# A nanobody against a FAS1-like dehydratase domain

The starting design was a 126-residue nanobody modelled against the strands and neighbouring loops of a FAS1-like dehydratase domain-containing protein from a Marinimicrobia bacterium. All structures and binding effects here came from model predictions, and experiments might show something different.

Target sequence: MNQNSVGKIYPTFKYEVGLEKIFEYARATLSTNPYCTDPEYATQSHYGTVVAPPTFAAAYCYQALRNVFEDKELAMNIPRIVHGEQTFEFGEVVKSGDTISTTVTITDIIEKENKKGLKNQLLIMTTESVNQGGELVCIGRWTLVEKGSE

Starting nanobody: QVQLQESGGGLVQPGGSLRLSCAASGFTFGSSISYWVRQAPEKGLEWVSTIIDNDNEAYYKDSVKGRFTVSRDNAKNTLYLQMNSLKPEDAAQYYCAKAGFSDDSNSGNYGAKLYRGQGTQVTVSS

A model of the two together, with the target as the first chain:
């Protein structure tokens, strides 16, 4: 990967949180949380509407992260990419009807030698997501490993 | 390591103006999301403004809308807060901030955290 891409910031992606998208996500992740799955329960709550589960960050960050994969200047060898660690820290709850703006930054590209003397590269990315009021909803750290060739 | 340094505070009369600056080292502001926050004596930390760089979008606390303008100069790697029509209730220590993960932040919490500098004092008095 191109080390000159460290510190690169990608264009902000806006995600509109739809009620049906929350339901689809909750079903796909086998959630039974009534704040996320039962509109009558959720609308009678102090939230006043359906809310997204914390892991919904995967949905609203997806296209922003995809822009990194599509960046030819980064020169990522996609067939050799494996997922590493993902870490999320949450702020305000995400509600049905919110618009979430996510920005991705390449935080670091770290070279590590494996047991066979091959050099792996770790791509560390940070996602930062705010709602339509400018309030922080999530910050994510995403680690990808580009495996060295044998 | 992220380091932020606020400047431009001072003493101003009600109705006056100040322009705060925030210089960064260890990172580039670029198109990243940035925040202005403030703290008055014996009060908690209060959010003032958010700027989303790519769209030039800015958000403001209701009490400062129309009086404050956040901006960025990427060539100088500097964040600004233009404060007009200052009121006594605007008197506070002002900080620029970035969200992050580091455990050695001033917040000391494992969670969504705002990194900030030492701040710059804004005093509004007759």
């Amino acid at each position: 990967m191109n080390q000159n891409s460290v510190g690169k910031i990608y264009p902000t992606f806006k995600y509109e949180v739809g009620l049906e998208k929350i339901f689809e996500y909750a079903r796909a992740t086998l959630s039974t949380n009534p704040y996320c799955t039962d509109p009558e329960y959720a609308t009678q709550s102090h939230y006043g509407t359906v809310v997204a589960p914390p892991t919904f960050a995967a949905a609203y960050c997806y296209q922003a992260l995809r822009n990194v994969f599509e960046d030819k200047e980064l020169a990522m060898n996609i067939p050799r990419i494996v997922h590493g660690e993902q870490t999320f820290e949450f702020g305000e709850v995400v509600k049905s009807g919110d618009t979430i703006s996510t920005t991705v930054t390449i935080t670091d590209i770290i070279e590590k030698e494996n047991k066979k003397g091959l050099k792996n590269q770790l791509l560390i990315m940070t996602t930062e997501s705010v709602n339509q009021g400018g309030e922080l909803v999530c910050i994510g750290r995403w680690t990808l490993v580009e495996k060295g060739s044998e | 390591q992220v380091q932020l340094q606020e400047s431009g505070g001072g003493l101003v009369q009600p109705g006056g103006s100040l322009r705060l600056s925030c210089a960064a080292s260890g990172f580039t502001f670029g198109s990243s999301i940035s925040y202005w926050v403030r703290q008055a004596p014996e009060k908690g930390l209060e959010w003032v403004s958010t700027i989303i760089d790519n769209d030039n979008e800015a958000y403001y606390k209701d009490s400062v809308k129309g009086r404050f303008t956040v901006s960025r100069d990427n060539a100088k790697n500097t964040l600004y807060l233009q404060m007009n029509s200052l009121k006594p209730e605007d008197a506070a220590q002002y900080y620029c901030a970035k969200a992050g993960f580091s455990d050695d932040s001033n917040s000391g919490n494992y969670g969504a955290k705002l990194y900030r500098g030492q701040g710059t004092q804004v005093t509004v008095s007759s």

Residues are numbered sequentially along each chain, not by an antibody scheme. In the nanobody's first binding loop, CDR1, Ile33 and Tyr35 lay against target Glu128 and Val130. Framework Trp47 joined Thr50 and Tyr59 of CDR2 on the target loop around Gly134, while CDR3 reached the target strands carrying Glu89 and Ile139. Each candidate was made from, and compared with, the best design so far, called the reference.

## The three loops on the target's strands

The first candidate carried Ile33Asn in CDR1, replacing a side chain that rested on target Thr103, Glu128 and Val130. This was predicted to weaken binding greatly, and no reliable bound arrangement emerged. A polar amide probably could not supply the nonpolar packing that isoleucine gave the starting design.

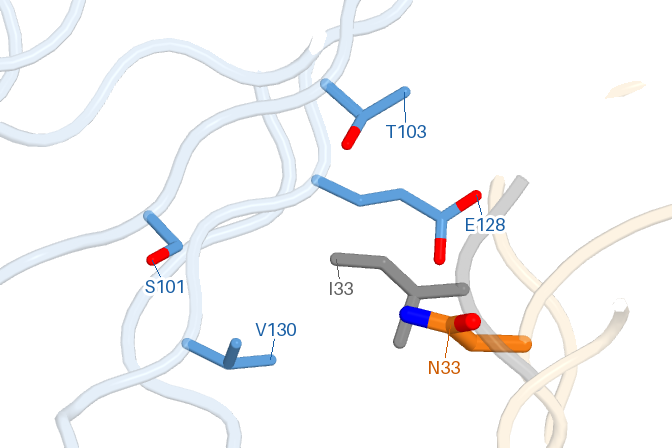
Ile33Asn is shown beside target Ser101, Thr103, Glu128 and Val130, with the old side chain gray, the new one orange and target residues blue. Each close-up shows one of several predicted models, with close polar atoms joined by dashes; a bond that most other predictions lack is treated as absent in the text.

Phe101Glu/Ala112Leu altered CDR3. Phe101 had touched target Glu89, Ile139, Gly140 and Arg141, while Ala112 lay against that same glutamate and hydrogen-bonded to it through the backbone. The pair was predicted to bind far worse and could not be placed with confidence. A negative charge near target Glu89 or the leucine's bulk could have been responsible.

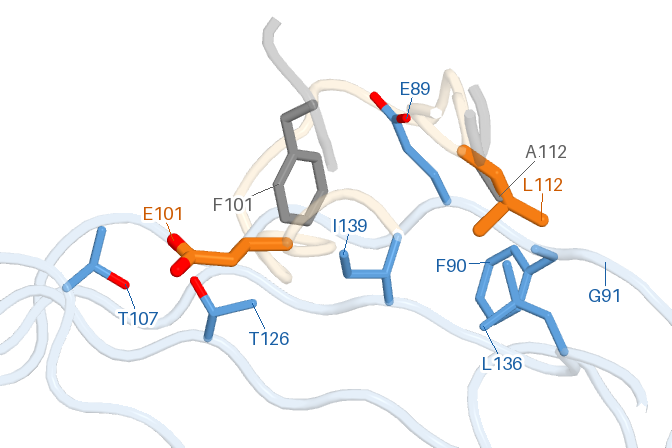
Phe101Glu/Ala112Leu is laid onto the earlier pose, near target residues including Glu89, Thr126 and Ile139.

Ser34Met changed a CDR1 residue that had no lasting contact with the target. It was expected to hurt badly, and the complex became uncertain. Contacts did not explain this, although a longer side chain might have disturbed the nanobody's own packing.

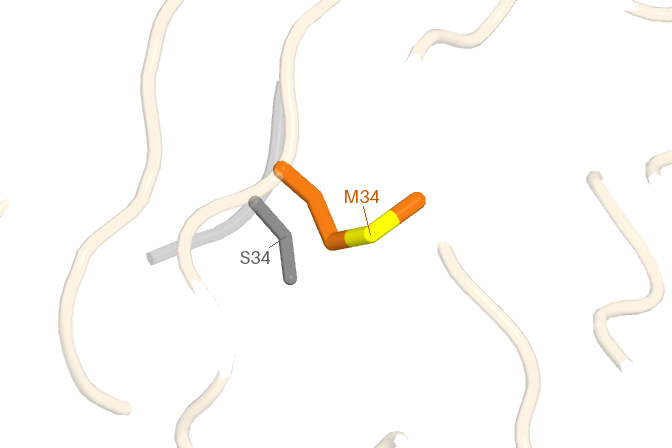
Ser34Met is shown with no target residue close enough to draw.

Ile33Asn/Ile52Phe paired the earlier CDR1 substitution with one in CDR2. Ile33 sat on target Thr103, Glu128 and Val130, whereas Ile52 only grazed target Thr12, Ser101 and Val130. The combination was predicted to strengthen binding, and both substitutions entered the reference.

Phe52 now packed against the residues that isoleucine had scarcely reached, and Asn33 touched target Glu128. Elsewhere in CDR1, Phe29 gained contact with target Thr107, while Ser32 met target Thr103 and formed a backbone hydrogen bond with target Glu128. Since Ile33Asn alone had fared so poorly, Phe52 made the difference, plausibly by covering the surface around target Val130 with its larger ring. Whether Asn33 contributed or was merely tolerated remained open.

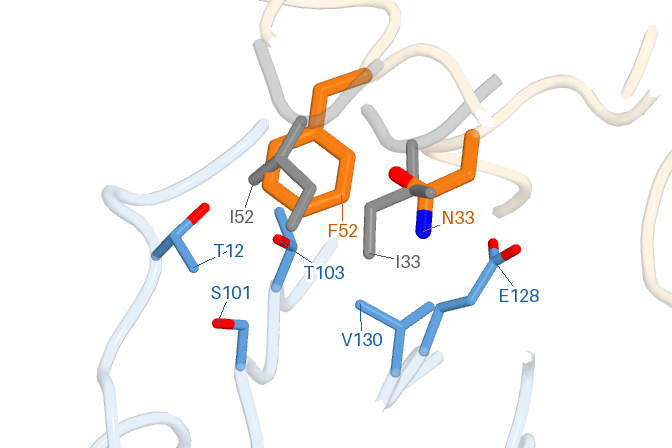
Ile33Asn/Ile52Phe is shown with target Thr12, Ser101, Thr103, Glu128 and Val130.

Phe52Ser then replaced the ring lying on target Thr12, Ser101 and Val130. Predicted binding weakened sharply, leaving no dependable pose. Serine was probably too short and polar to cover this patch, consistent with isoleucine just reaching it and phenylalanine settling onto it.

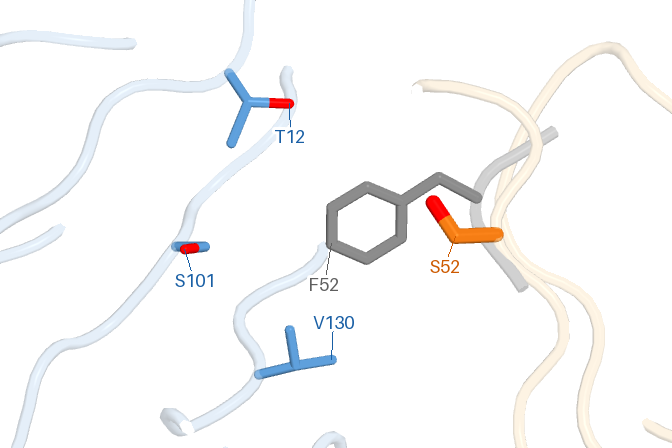
Phe52Ser is shown facing target Thr12, Ser101 and Val130.

## CDR3 and the turn of CDR2

Ala112Pro changed a CDR3 residue that, in the current reference, touched target Leu136. This candidate was predicted to bind better and became the reference, adding Pro112 to Asn33 and Phe52.

The proline lay against target Thr87, Phe88 and Ile139. Tyr110 gained packing and a hydrogen bond with target Glu85, Ala99 exchanged target Leu136 for Ile139, and Phe101 lost touch with target Glu89 and Thr126. Proline offers a compact nonpolar ring and restricts the backbone, so it may have both fitted the strand surface and held the loop in a useful shape.

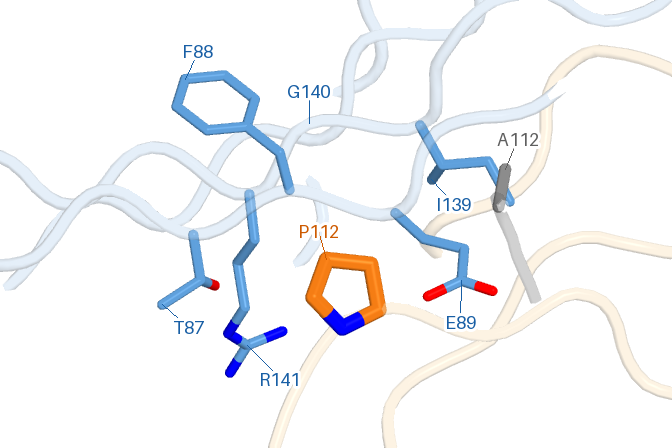
Ala112Pro is shown with the old binder laid onto the new pose, near target residues including Thr87, Phe88 and Ile139.

Asp55Asn removed a negative charge from a CDR2 position with no steady partner on the target. It was predicted to weaken binding severely, and no convincing placement was found. The contacts offered no explanation for so large an effect from so similar a side chain.

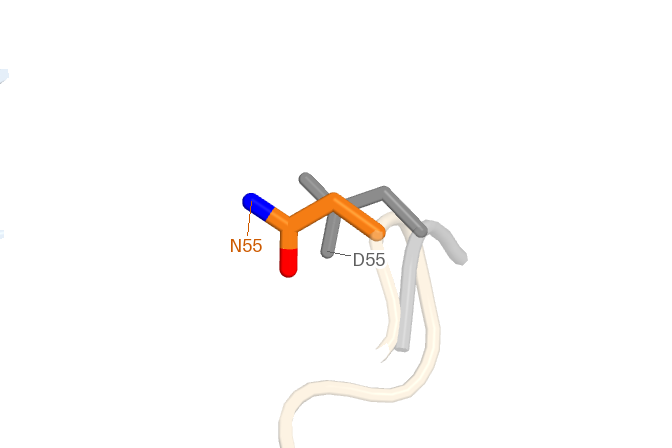
Asp55Asn is shown without target residues, as none lay near enough.

In CDR3, Ala99Val enlarged a side chain resting on target Glu128 and Ile139. The substitution was expected to hurt and was not kept. Valine retained those partners and Phe101 gained target Thr107, but Tyr110 lost its packing and hydrogen bond with target Glu85, and Pro112 lost target Thr87. The branched side chain may have nudged the rest of the loop out of position.

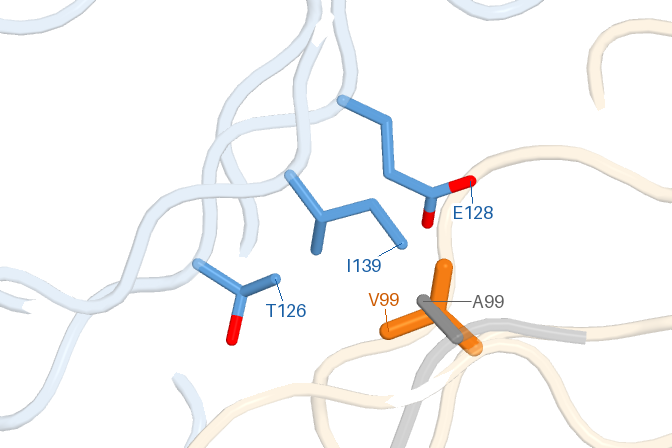
Ala99Val is shown beside target Thr126, Glu128 and Ile139.

## Along the target's N-terminal loop

Asn54Ala shortened a CDR2 residue that lay against target Ile9 in the reference. The candidate was predicted to bind much worse, with no trustworthy pose. Although its partner was nonpolar, asparagine may have provided reach or a turn geometry that alanine could not.

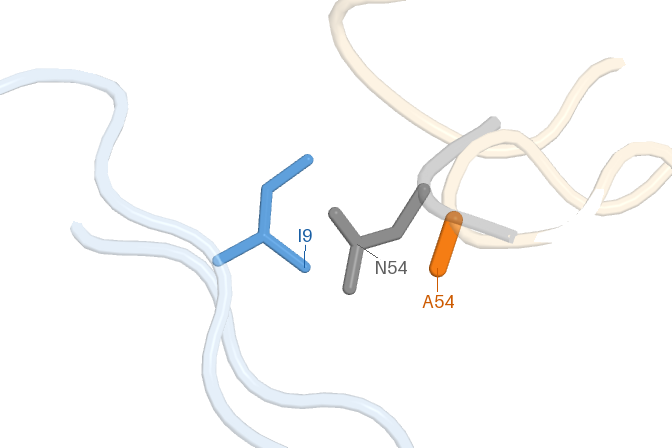
Asn54Ala is shown next to target Ile9.

Ser31Arg/Asn54Tyr put larger residues in the same region. Ser31 had only brushed target Ile9, Thr105 and Glu128, while Asn54 rested on that isoleucine. Together they were expected to hurt greatly, and the binding arrangement was unresolved. Crowding was one possible cause and the loss of asparagine another, so neither substitution could be singled out.

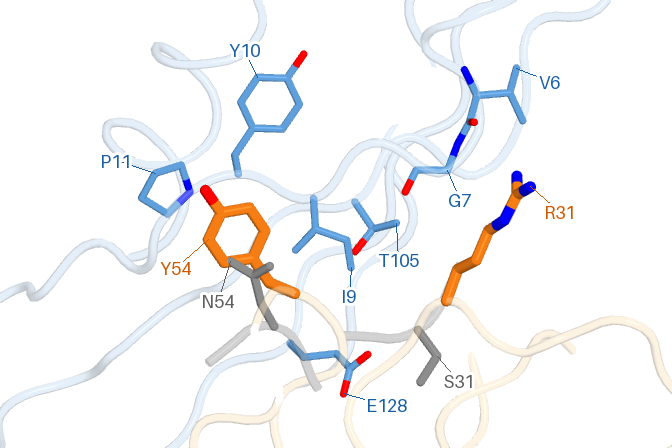
Ser31Arg/Asn54Tyr is shown among target residues including Ile9, Tyr10, Thr105 and Glu128.

Phe29Trp enlarged the CDR1 ring that touched target Val6, Gly7 and Thr107. The prediction was for far weaker binding, without a well-defined complex. Being aromatic was apparently not enough, and the broader indole may not have fitted where the target's loop met its strand.

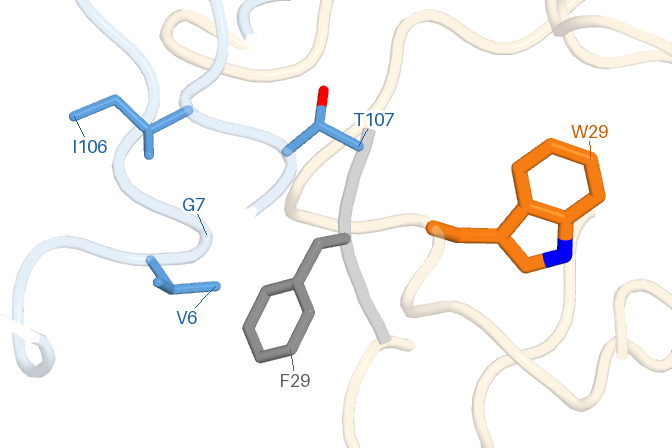
Phe29Trp is laid onto the earlier pose beside target Val6, Gly7, Ile106 and Thr107.

## The strand face beneath CDR1 and CDR3

Asn33Gly/Pro112Ala trimmed both loops. Asn33 had packed against target Glu128 and made a backbone hydrogen bond with it, and Pro112 had covered target Thr87, Phe88 and Ile139. Predicted binding was essentially unchanged, so the reference stayed.

The pose shifted, however. Gly33 kept the backbone bond, which needs no side chain, while Ala112 had no stable contact. Ser31 gained a hydrogen bond to target Glu128, and Tyr35 settled against target Glu128 and Val130. In exchange, Phe29 left target Val6 and Thr107, and Ser32 left target Thr103. Gains and losses seem to have balanced, showing how similar outcomes can conceal different interfaces.

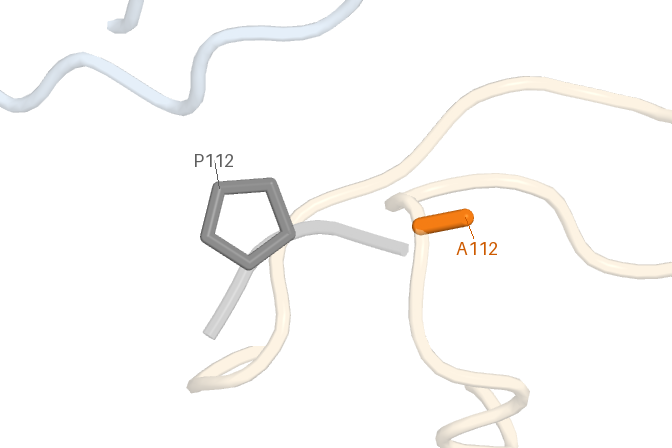
Pro112Ala is shown with the old binder laid onto the new pose and no target residue close enough to draw.

Tyr110Arg/Pro112Tyr replaced both the tyrosine hydrogen-bonded to target Glu85 and the proline on target Thr87, Phe88 and Ile139. This candidate was predicted to bind far worse and had no credible placement. Arginine can pair with glutamate, but only if the geometry allows. Losing the tyrosine's packing or the proline's constraint might have outweighed any such attraction.

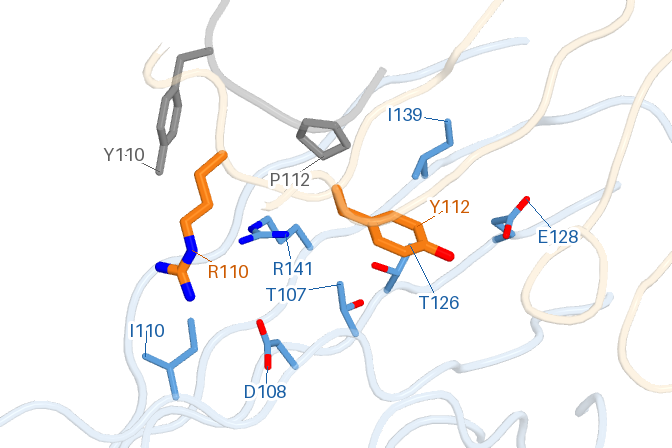
Tyr110Arg/Pro112Tyr is laid onto the earlier pose, with target residues including Thr107, Asp108, Ile139 and Arg141.

Asn54Leu/Pro112Val introduced branched nonpolar residues where Asn54 had met target Ile9 and Pro112 had met target Thr87, Phe88 and Ile139. The pair was predicted to weaken binding greatly, and its contacts could not be read reliably. Local backbone shape may have mattered more than hydrophobic surface, though the separate effects were unknown.

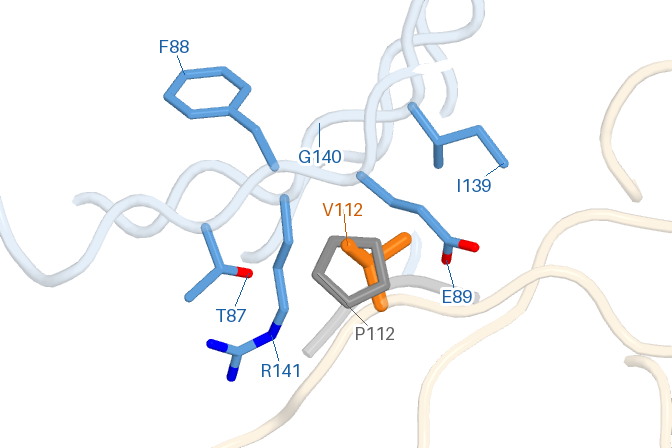
Pro112Val is shown near target residues including Thr87, Phe88 and Ile139.

Phe101Val/Pro112Ala removed the phenyl ring that now lay against target Arg141, along with the proline on target Thr87, Phe88 and Ile139. Much worse binding was predicted, with no settled pose. Ala112 had been tolerated in other designs, which cast suspicion on the loss of Phe101, but the valine was never examined alone.

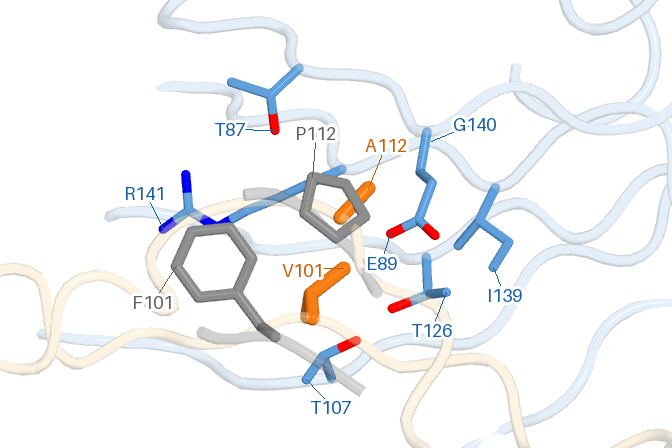
Phe101Val/Pro112Ala is shown with target residues including Thr87, Glu89, Ile139 and Arg141.

Ser32Gly changed a CDR1 residue that touched target Thr103 and made both backbone and side-chain hydrogen bonds with target Glu128. It was expected to hurt severely, and the nanobody's position became uncertain. Glycine lacks the hydroxyl and frees the backbone, so it probably cost a polar anchor and loosened the loop.

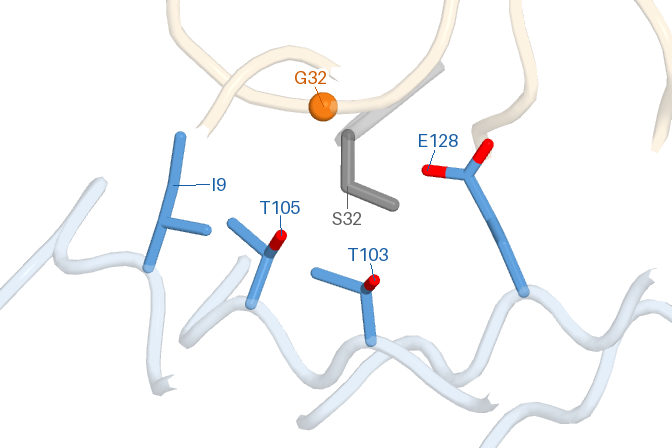
Ser32Gly is shown beside target Ile9, Thr103, Thr105 and Glu128.

## The interface as a whole

The best design overall was Ile33Asn/Ile52Phe/Ala112Pro. It was predicted to bind far better than the starting nanobody, although confidence in its modelled interface was only moderate.

Final nanobody: QVQLQESGGGLVQPGGSLRLSCAASGFTFGSSNSYWVRQAPEKGLEWVSTIFDNDNEAYYKDSVKGRFTVSRDNAKNTLYLQMNSLKPEDAAQYYCAKAGFSDDSNSGNYGPKLYRGQGTQVTVSS

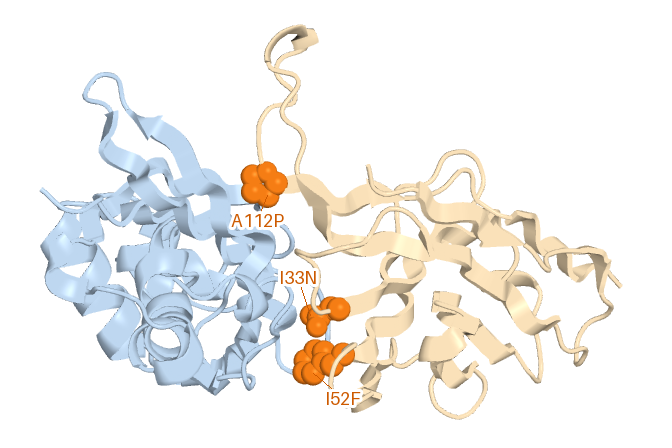
The whole final complex is shown with the target pale blue, the binder pale orange and the side chains that differ from the start as orange spheres.

The predictions favored a binder with an aromatic ring at position 52, over target Thr12 and Val130, and a proline at 112, against target Thr87, Phe88 and Ile139. Between these patches, target Glu128 was the polar centre, hydrogen-bonded by binder Ser32, Asn33 and Tyr35. Serine was preferred to glycine at 32, while what suited 33 depended on the other substitutions present.

Among the alternatives tried, the binder did best with phenylalanine at 29, asparagine at 54 and a small alanine at 99. Phe101 on target Arg141 and Tyr110 on target Glu85 also looked worth keeping, though each was changed only alongside another residue. Binder Trp47, Thr50 and Tyr59 held the target's Gly134 loop, and binder Leu114 met target Leu136 and Ile139, but these positions were never varied.

The predictions argued against a small polar residue at 52, extra bulk at 29 or 99, and the assumption that residues without steady contacts, such as binder Ser34 and Asp55, were free to change. What they favored was close-fitting nonpolar packing around preserved hydrogen bonds to target Glu128.